The target is a DUF3108 domain-containing protein from Saccharospirillaceae. Its site combines a hydrophobic helix with neighboring strands and loops rich in arginine.

Target sequence: MKLISIGLLGLLLSTGSTAANWDLMGTARDPETGSLIYREFHRVNINSDNSKTRVVEYRDEDDELMVIKTLVTPEGRPYLPELEWDDRIQSSTIIGRFNEGIYQQRIDRPDGNTVERAQLSDLQNTVLDAGFDQYLQDRMTDIIDNGRIDFDFLSLGAGRTYAFTAQLQSLNDNTIEVRVAPRSAIIRFFVDPIDLVYDRETLALQRYQGITNFRRDGSIVNAIIEYEYLTNNSTEG

The binder is a 113-residue nanobody that starts as: DVQLVESGGGLVQPGGSLRLSCAASESIFRGALMAWYRQGPGEQRELVAVISDVGKTLYADSVKGRFTISRDNAKNMVYLLMSNLRPEDTAVYYCNRLDSEPWGQGTQVTVSS

The two are predicted to dock like this:
């Protein structure tokens, strides 16, 4: 039997998630009402082999944990991280792995499991969602100089890639504004663009407006996400 | 493999109606733009209609006003209600995610005068 006082131990454990442990926080709000939807807390560690591990905790408006996302980004594959998405509300997981040119996702839910895979031929221009920020940062000079770039986006839910553009919208003294949209005119009819604001000096992502990885009442949630960096520099996203 | 099962085709007189159904796995269906295509004899496969997960639709001009695409997200089903059918609507009809492979077997629709 555990003889430890639950009340005292619970108090000590509840202080374990301090702001000092996080590198950045995103606050997601409804674009029309401004109501808080969730916060996301990111921690990034560079491993001894120069791979990066990013842990993201998604917490609802009551600060309760909804999802833990873990990304492992090898040095030679910066835009296609391996993924774990642990949805504690729906009791489901997504595990994404890359092996020999194939990105494979396994989705485990209480009512069944699925596996999808995509053959990838362009590892430098194919982007998973979390590799998205790093990709645009690395390509920002091209976006500024050429006004746009084209890339392939790997959709986790679809298990395939889609052609996208990132197009310069505004370049001012302090910020760079970029719009990301599908290249297909048919898909653009259905899918709203993503609007991004970067700090011009550091290339840190300041604001994201667009679709999220969450659903409410069966519909994809759109949000404006504003990022606060809890260290004195913009670390890679 | 991706599993898509089309059904509901058949032989119908001009001016008649048919309702096609498409059963898709959750992994195909969730959050996807779902579409109906058709391929007539000796023709290329062509897009007929698209529907988003929230019910927004887009139709080919040749079927606009006669066909209605719909979906049931709880059952992972997509439907195509075809009205006022014409001989040129004769084709094998396929459903899929927009711009995706592989294809199901499709369902034959034959409109004979």
């Amino acid at each position: 039997m555990k003889l430890i006082s639950i009340g005292l131990l619970g108090l000590l454990l509840s202080t374990g998630s301090t702001a000092a442990n996080w590198d950045l926080m995103g606050t997601a709000r409804d674009p029309e009402t401004g109501s808080l939807i969730y916060r996301e807390f990111h921690r990034v560690n560079i491993n001894s082999d120069n791979s990066k591990t990013r842990v993201v905790e998604y917490r609802d408006e009551d600060d309760e944990l909804m999802v833990i996302k873990t990304l492992v980004t090898p040095e030679g594959r910066p835009y296609l991280p391996e993924l774990e998405w642990d949805d504690r509300i729906q009791s489901s997981t997504i595990i994404g792995r890359f092996n020999e040119g194939i990105y494979q996702q396994r989705i485990d839910r209480p009512d069944g499991n699925t596996v999808e895979r995509a053959q990838l031929s362009d590892l430098q221009n194919t982007v998973l969602d979390a590799g998205f920020d790093q990709y645009l940062q690395d390509r920002m000079t091209d976006i500024i100089d050429n006004g746009r770039i084209d890339f392939d986006f790997l959709s986790l839910g679809a298990g395939r890639t889609y052609a996208f553009t990132a197009q310069l919208q505004s370049l001012n003294d302090n910020t760079i504004e970029v719009r990301v949209a599908p290249r297909s005119a048919i898909i653009r009819f259905f899918v709203d663009p993503i609007d991004l604001v970067y700090d011009r000096e550091t290339l840190a992502l300041q604001r994201y407006q667009g679709i999220t990885n969450f659903r409410r009442d069966g519909s994809i949630v759109n949000a404006i996400i504003e990022y606060e960096y809890l260290t004195n520099n913009s670390t890679e996203g | 493999d991706v599993q898509l099962v089309e059904s509901g085709g058949g032989l119908v007189q001009p001016g008649g109606s048919l309702r096609l159904s498409c059963a898709a796995s959750e992994s195909i269906f969730r959050g996807a733009l779902m579409a109906w295509y058709r391929q007539g004899p000796g023709e290329q496969r062509e897009l007929v209609a698209v529907i988003s997960d929230v019910g927004k639709t887009l139709y080919a001009d040749s079927v606009k006003g006669r066909f209605t695409i719909s979906r049931d997200n709880a059952k992972n089903m997509v439907y195509l209600l075809m009205s006022n059918l014409r001989p040129e609507d004769t084709a094998v009809y396929y459903c899929n995610r927009l711009d995706s492979e592989p294809w199901g077997q499709g369902t034959q629709v034959t409109v004979s005068s």

Numbering runs sequentially along each chain, without an antibody scheme. Every structure and binding effect here is computed, and none is measured. Each mutant is built from and compared with the baseline, the best design so far.

## Mutant 1

Problem: Binder L33 in CDR1 and S52 in CDR2 both rest against F190 on the target helix. What do we expect from L33I + S52Q?

Solution: The pair is predicted to be damaging and is dropped. Both new side chains still meet target F190, so the contacts do not explain the loss.

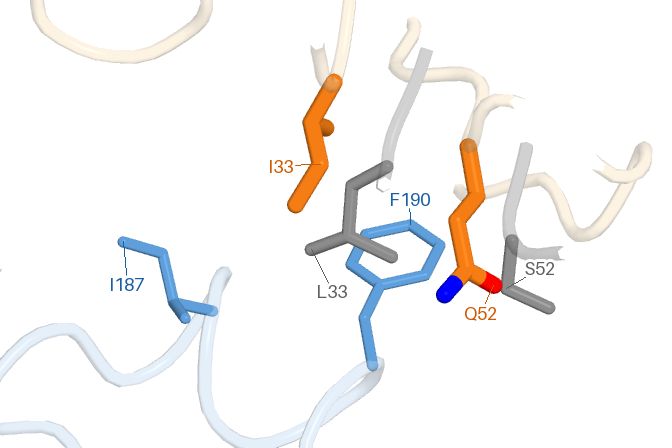
L33I + S52Q beside target I187 and F190, with old side chains gray, new ones orange and target residues blue. Dashes in these pictures mark polar contacts in a single prediction; the text follows the consensus of the predictions, so the two can differ.

## Mutant 2

Problem: Binder S27 grazes target T114, while binder L58 lies against target F189 and F190. How does S27V + L58I fare?

Solution: It is computed to be unfavorable, so the baseline stands. V27 now packs against target T114 and E116, and I58 keeps both phenylalanines. Branching near the backbone may fit poorly at either position.

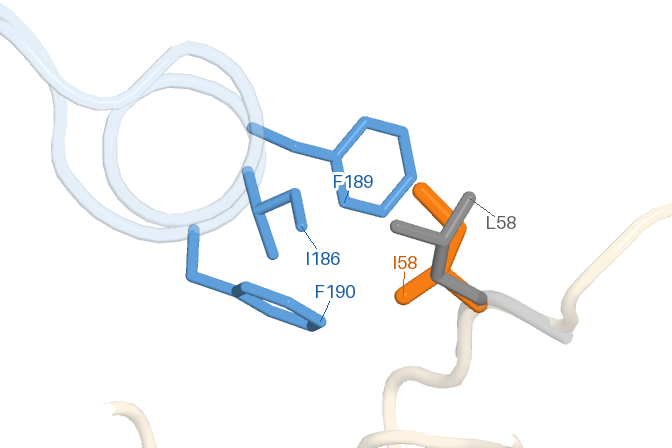
L58I with target I186, F189 and F190.

## Mutant 3

Problem: Binder G31 in CDR1 just reaches target R215, and S100 in CDR3 just reaches target R160. What does G31N + S100D do?

Solution: It is predicted to be advantageous, and both swaps enter the baseline. D100 lies against target R160 and forms a salt bridge with it. N31 still only brushes target R215, and binder V54 loses target S219. Charge pairing plausibly helps, though neither swap is tested alone.

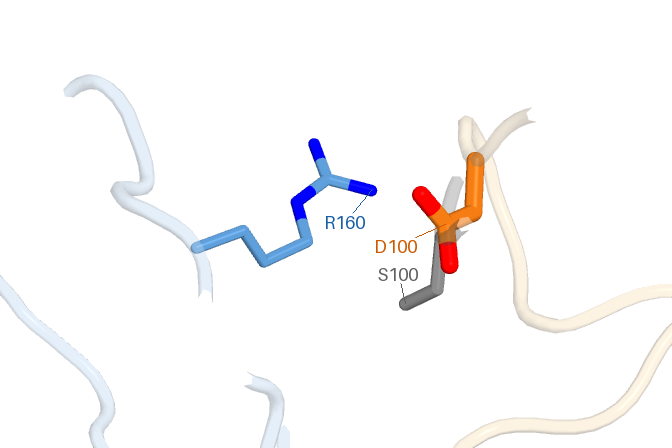
S100D beside target R160.

## Mutant 4

Problem: Binder L98 nestles against target I186 and I187, and its backbone hydrogen-bonds to target R160, the salt-bridge partner of D100. What follows from L98T + D100G?

Solution: The result is computed to be strongly unfavorable and is discarded. T98 retains only target I186, and G100 hardly reaches R160. Losing hydrophobic and polar contacts together probably loosens CDR3.

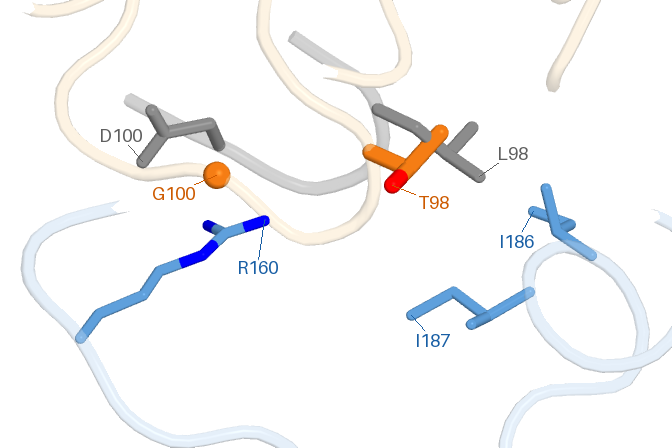
L98T + D100G with target R160, I186 and I187.

## Mutant 5

Problem: In CDR2, V50 touches target F190, while K56 lies along target F189 and F190 and hydrogen-bonds to the F189 backbone. What about V50W + K56V?

Solution: This mutant is predicted to be severely damaging and is set aside. It has no reliable modelled pose. Tryptophan may crowd the helix, and valine cannot supply lysine's side-chain hydrogen bond.

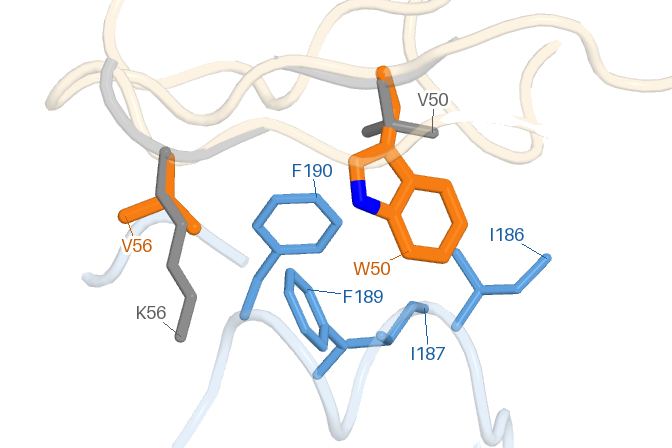
V50W + K56V laid onto the earlier design's pose, with target I186, I187, F189 and F190.

## Mutant 6

Problem: Binder D53 and D100 form salt bridges with target R215 and R160, respectively. How does D53Y + D100Q compare?

Solution: The baseline stays, as the pair is computed to be unfavorable. Y53 rests on target R215 and G218, and Q100 on target R160. Elsewhere, binder S27, N31 and L58 gain contacts while R97 loses one. The gains apparently do not repay removing two negative charges beside arginines.

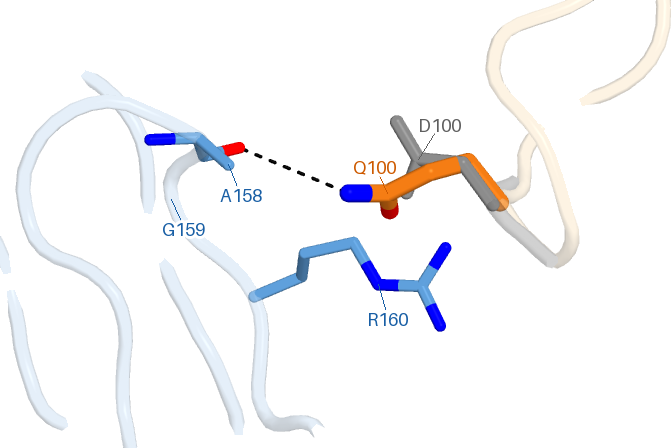
D100Q near target A158, G159 and R160, with the old binder laid onto the new pose.

## Mutant 7

Problem: Binder L33 sits against target I187 and F190, and binder S52 also meets F190. What happens with L33A + S52R?

Solution: It is predicted to be highly damaging, and neither swap stays. The pose is too uncertain to read contacts from. Alanine may leave a hydrophobic gap, while arginine may bring too much bulk and charge to the helix.

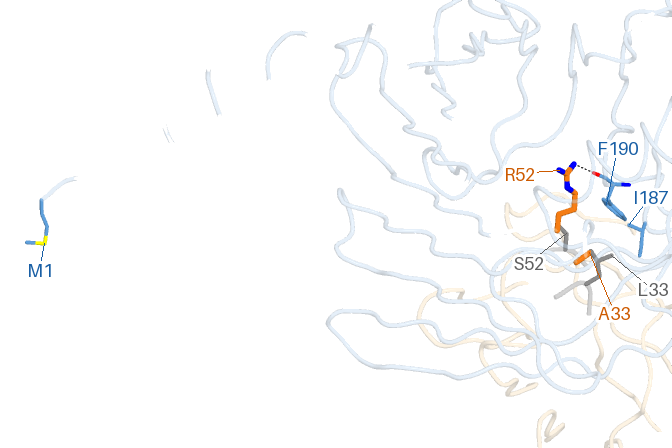
L33A + S52R with target I187 and F190.

## Mutant 8

Problem: Binder R97 touches target A158 and hydrogen-bonds to its backbone, while the backbone of binder D99 bonds to target R160. What does R97V + D99S change?

Solution: The pair is predicted to be tolerated, with no clear gain, so the baseline is kept. Both new residues lean on target R160, V97 makes a backbone hydrogen bond to target Y162, and binder R30 meets target R109. However, R160 loses its backbone bonds from binder positions 98 and 99 and its salt bridge with D100. Gains and losses seem to cancel.

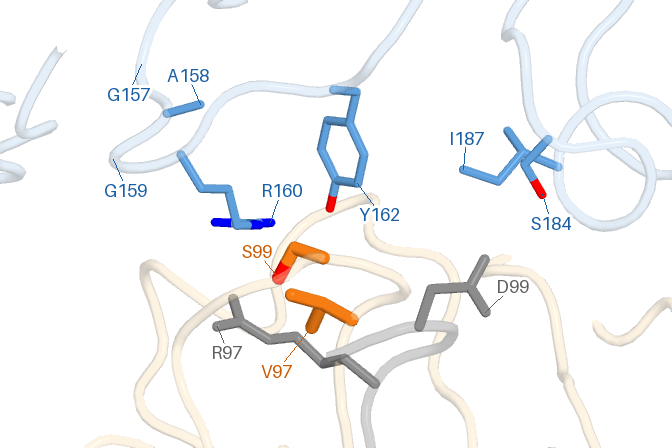
R97V + D99S with target A158, R160, Y162 and S184.

## Mutant 9

Problem: Binder L33 and L98 together cover target I186, I187 and F190. What is the effect of L33S + L98N?

Solution: The effect is computed to be very unfavorable, and the mutant is dropped. No dependable pose emerges. Polar side chains are probably poor partners for this hydrophobic surface, since burying them costs hydrogen bonds to water.

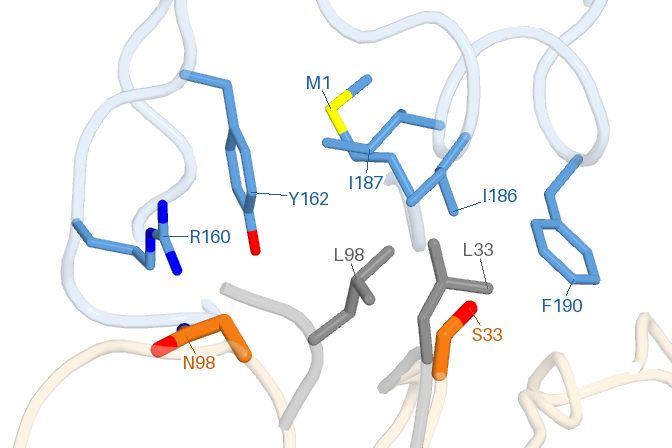
L33S + L98N laid onto the earlier design's pose, with target R160, I186, I187 and F190.

## Mutant 10

Problem: Binder R30 forms a salt bridge with target E116, and binder R97 hydrogen-bonds to the backbone of target A158. Where does R30L + R97L lead?

Solution: It is predicted to be damaging and is not kept. The binder shifts, leaving L30 skimming target R109, G157 and A158, and L97 skimming A158. One or both lost polar contacts may have helped position the loops.

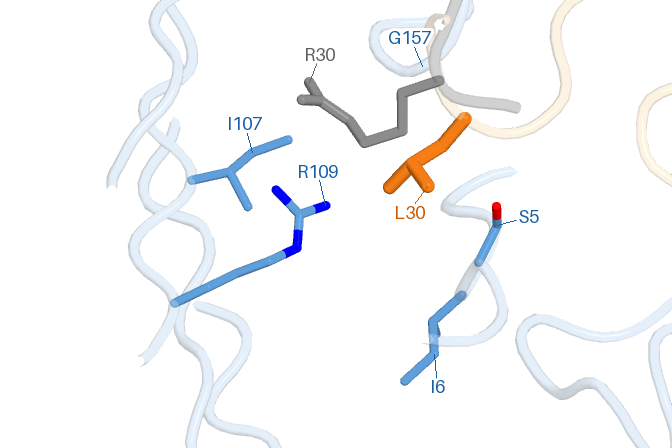
R30L near target I107, R109 and G157, with the old binder laid onto the new pose.

## Mutant 11

Problem: Binder L33 contacts target I187 and F190, and binder D99 bonds through its backbone to target R160. How does L33F + D99S perform?

Solution: This pair is computed to be strongly unfavorable, leaving the baseline unchanged. S99 keeps the backbone bond, while F33 keeps target F190 but trades I187 for V191. Since D99S belongs to the tolerated mutant 8, a poorly fitting ring is the likelier cause, though it is not isolated.

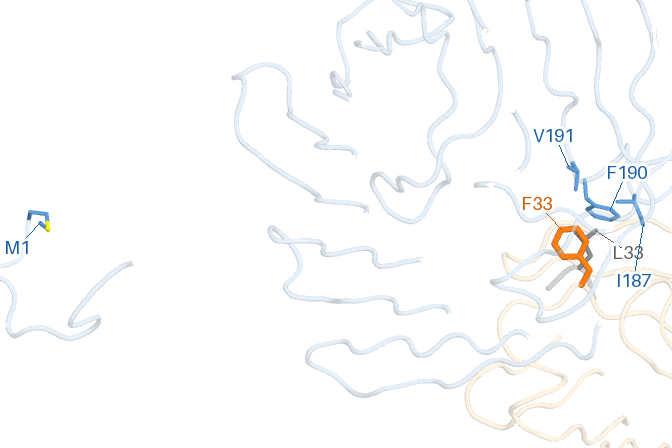
L33F with target I187, F190 and V191.

## Mutant 12

Problem: Binder T57 lightly brushes target F189 and F190, while binder L98 presses on target I186 and I187. What comes of T57S + L98D?

Solution: The swaps are predicted to be severely damaging and are discarded. The binder cannot be placed with confidence. A negative charge facing two isoleucines is a plausible cause, in line with the other mutants that make position 98 polar.

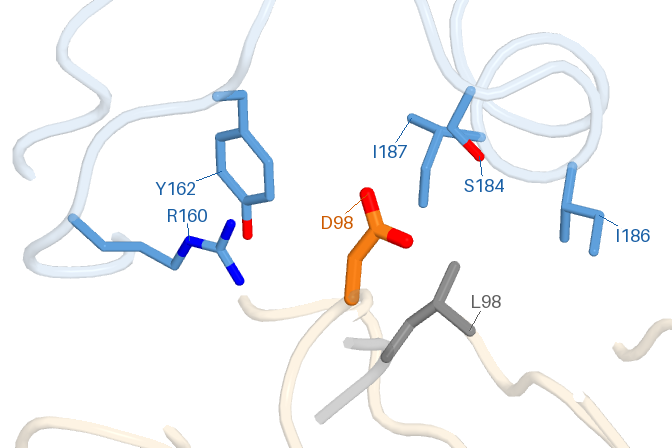
L98D with target R160, I186 and I187.

## Mutant 13

Problem: Binder N31 grazes target R215, and binder L58 rests on target F189 and F190. What should N31T + L58Y do?

Solution: It is computed to be unfavorable, so the baseline holds. T31 packs against target R215, and Y58 adds target I186 to both phenylalanines. These added contacts leave the loss unexplained.

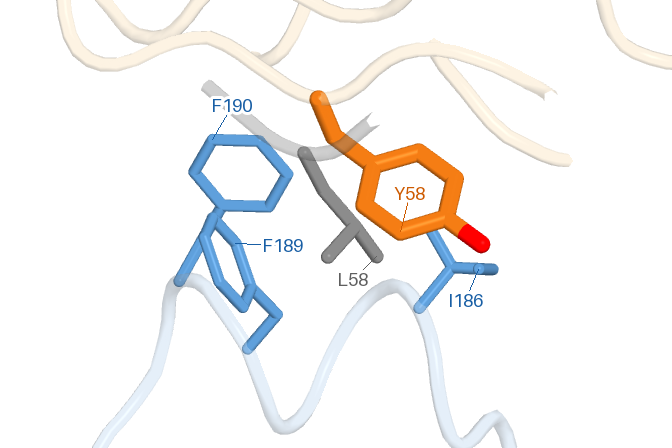
L58Y with target I186, F189 and F190.

## Mutant 14

Problem: Binder R30 pairs with target E116, while binder L98 contacts target I186 and I187 and bonds through its backbone to target R160. What about R30L + L98V?

Solution: The pair is predicted to be strongly advantageous and joins the baseline. V98 preserves the leucine's contacts, and L30 settles against target R117. Binder E26 now meets target V115, the backbone of binder S27 bonds to target R117, and binder N31 bonds to the backbone of target G157. Binder R97 stops packing against target A158.

Broader CDR1 contact may explain the gain. R30L also appears in the damaging mutant 10, however, so it cannot take the credit alone.

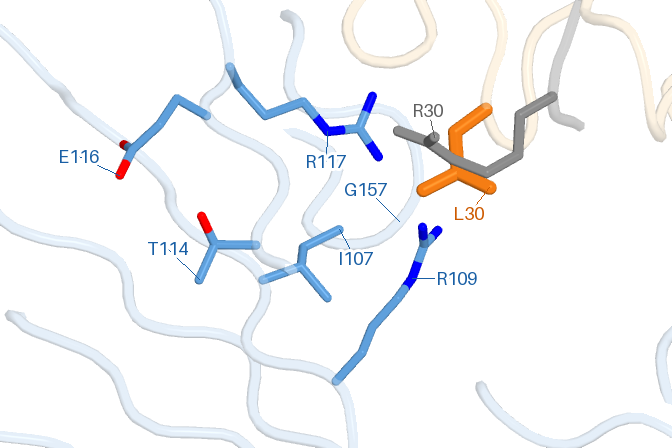
R30L with target R109, E116, R117 and G157.

## Mutant 15

Problem: Binder L30 lies against target R117. Binder R97 bonds to the backbone of target A158 and touches target R160, close to the like charges of R117 and R160. How does L30I + R97K turn out?

Solution: It is computed to be unfavorable and is dropped. I30 scarcely reaches target R117, while K97 only grazes R160 and lacks the A158 bond. Hydrophobicity and charge are conserved, so shape and reach probably matter.

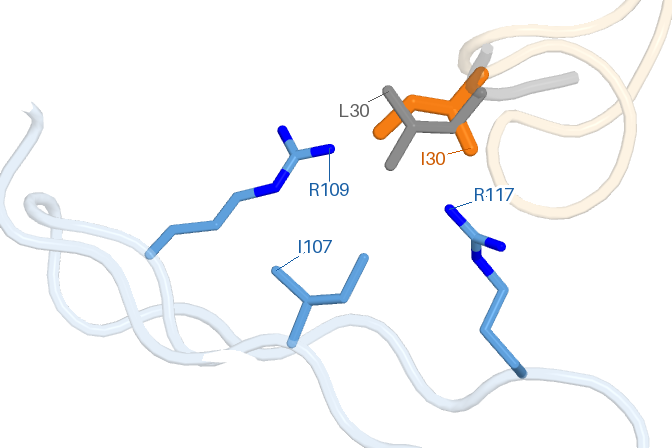
L30I with target I107, R109 and R117.

## Mutant 16

Problem: Binder L33 meets target I187 and F190, and binder R97 engages target A158 and R160. What results from L33W + R97Y?

Solution: The mutant is predicted to be highly damaging and is set aside. W33 adds target Y162 and V191, and Y97 keeps only R160. The pose moves, bringing binder F29 onto target E116, A158 and G159, while binder E26 and S27 lose their hold on target R109, V115 and R117. The larger rings may push CDR1 out of place.

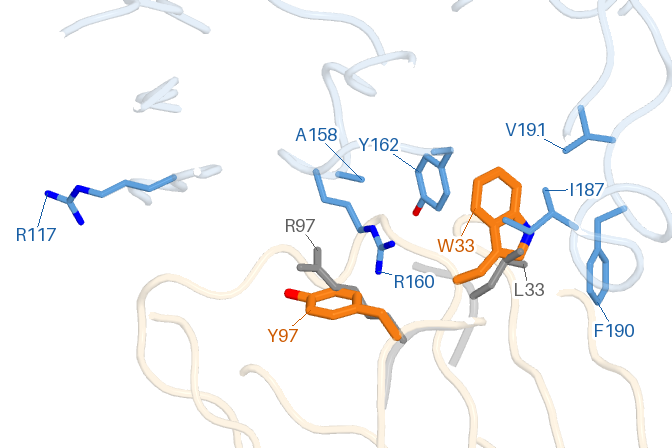
L33W + R97Y with target R160, Y162, I187, F190 and V191.

## What the target wants

The best design is mutant 14, which carries R30L + G31N + L98V + S100D. It is predicted to be far better than the start, with a confidently modelled interface.

Final sequence: DVQLVESGGGLVQPGGSLRLSCAASESIFLNALMAWYRQGPGEQRELVAVISDVGKTLYADSVKGRFTISRDNAKNMVYLLMSNLRPEDTAVYYCNRVDDEPWGQGTQVTVSS

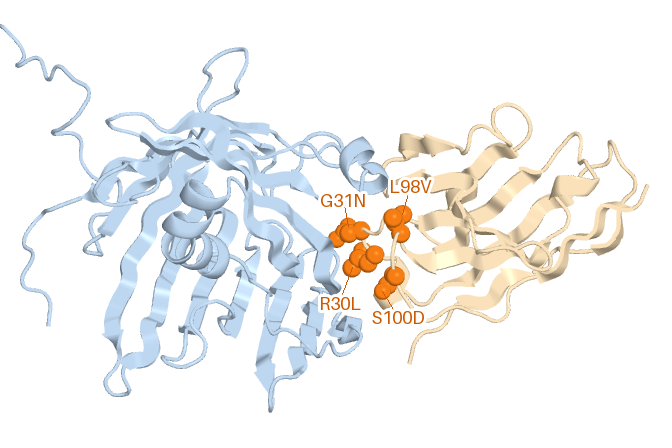
The final complex, with the target pale blue, the binder pale orange and side chains that differ from the start as orange spheres.

The predictions favor medium-sized hydrophobic side chains against target I186, I187, F189 and F190. Binder L33, framework L47, V50, L58 and V98 supply them, supported by small S52 and by K56, which bonds to the helix backbone.

Around this core, they favor acidic binder residues near target arginines: E26 pairs with R109, D53 pairs with R215, and D100 rests on R160, though without its earlier salt bridge. Binder L30 suits the stalk of target R117 when accompanied by V98 and R97. Hydrogen bonds from binder S27, N31 and positions 97 to 99 complete the interface, although 97 and 99 tolerate one joint replacement.

Because every swap comes paired, warnings about single positions remain inferences. The predictions argue against polar residues at binder position 98, replacing L33 or L58, disturbing V50 and K56 together, and neutralizing both D53 and D100. They also disfavor adding aromatic bulk against the helix, even when it makes more contacts.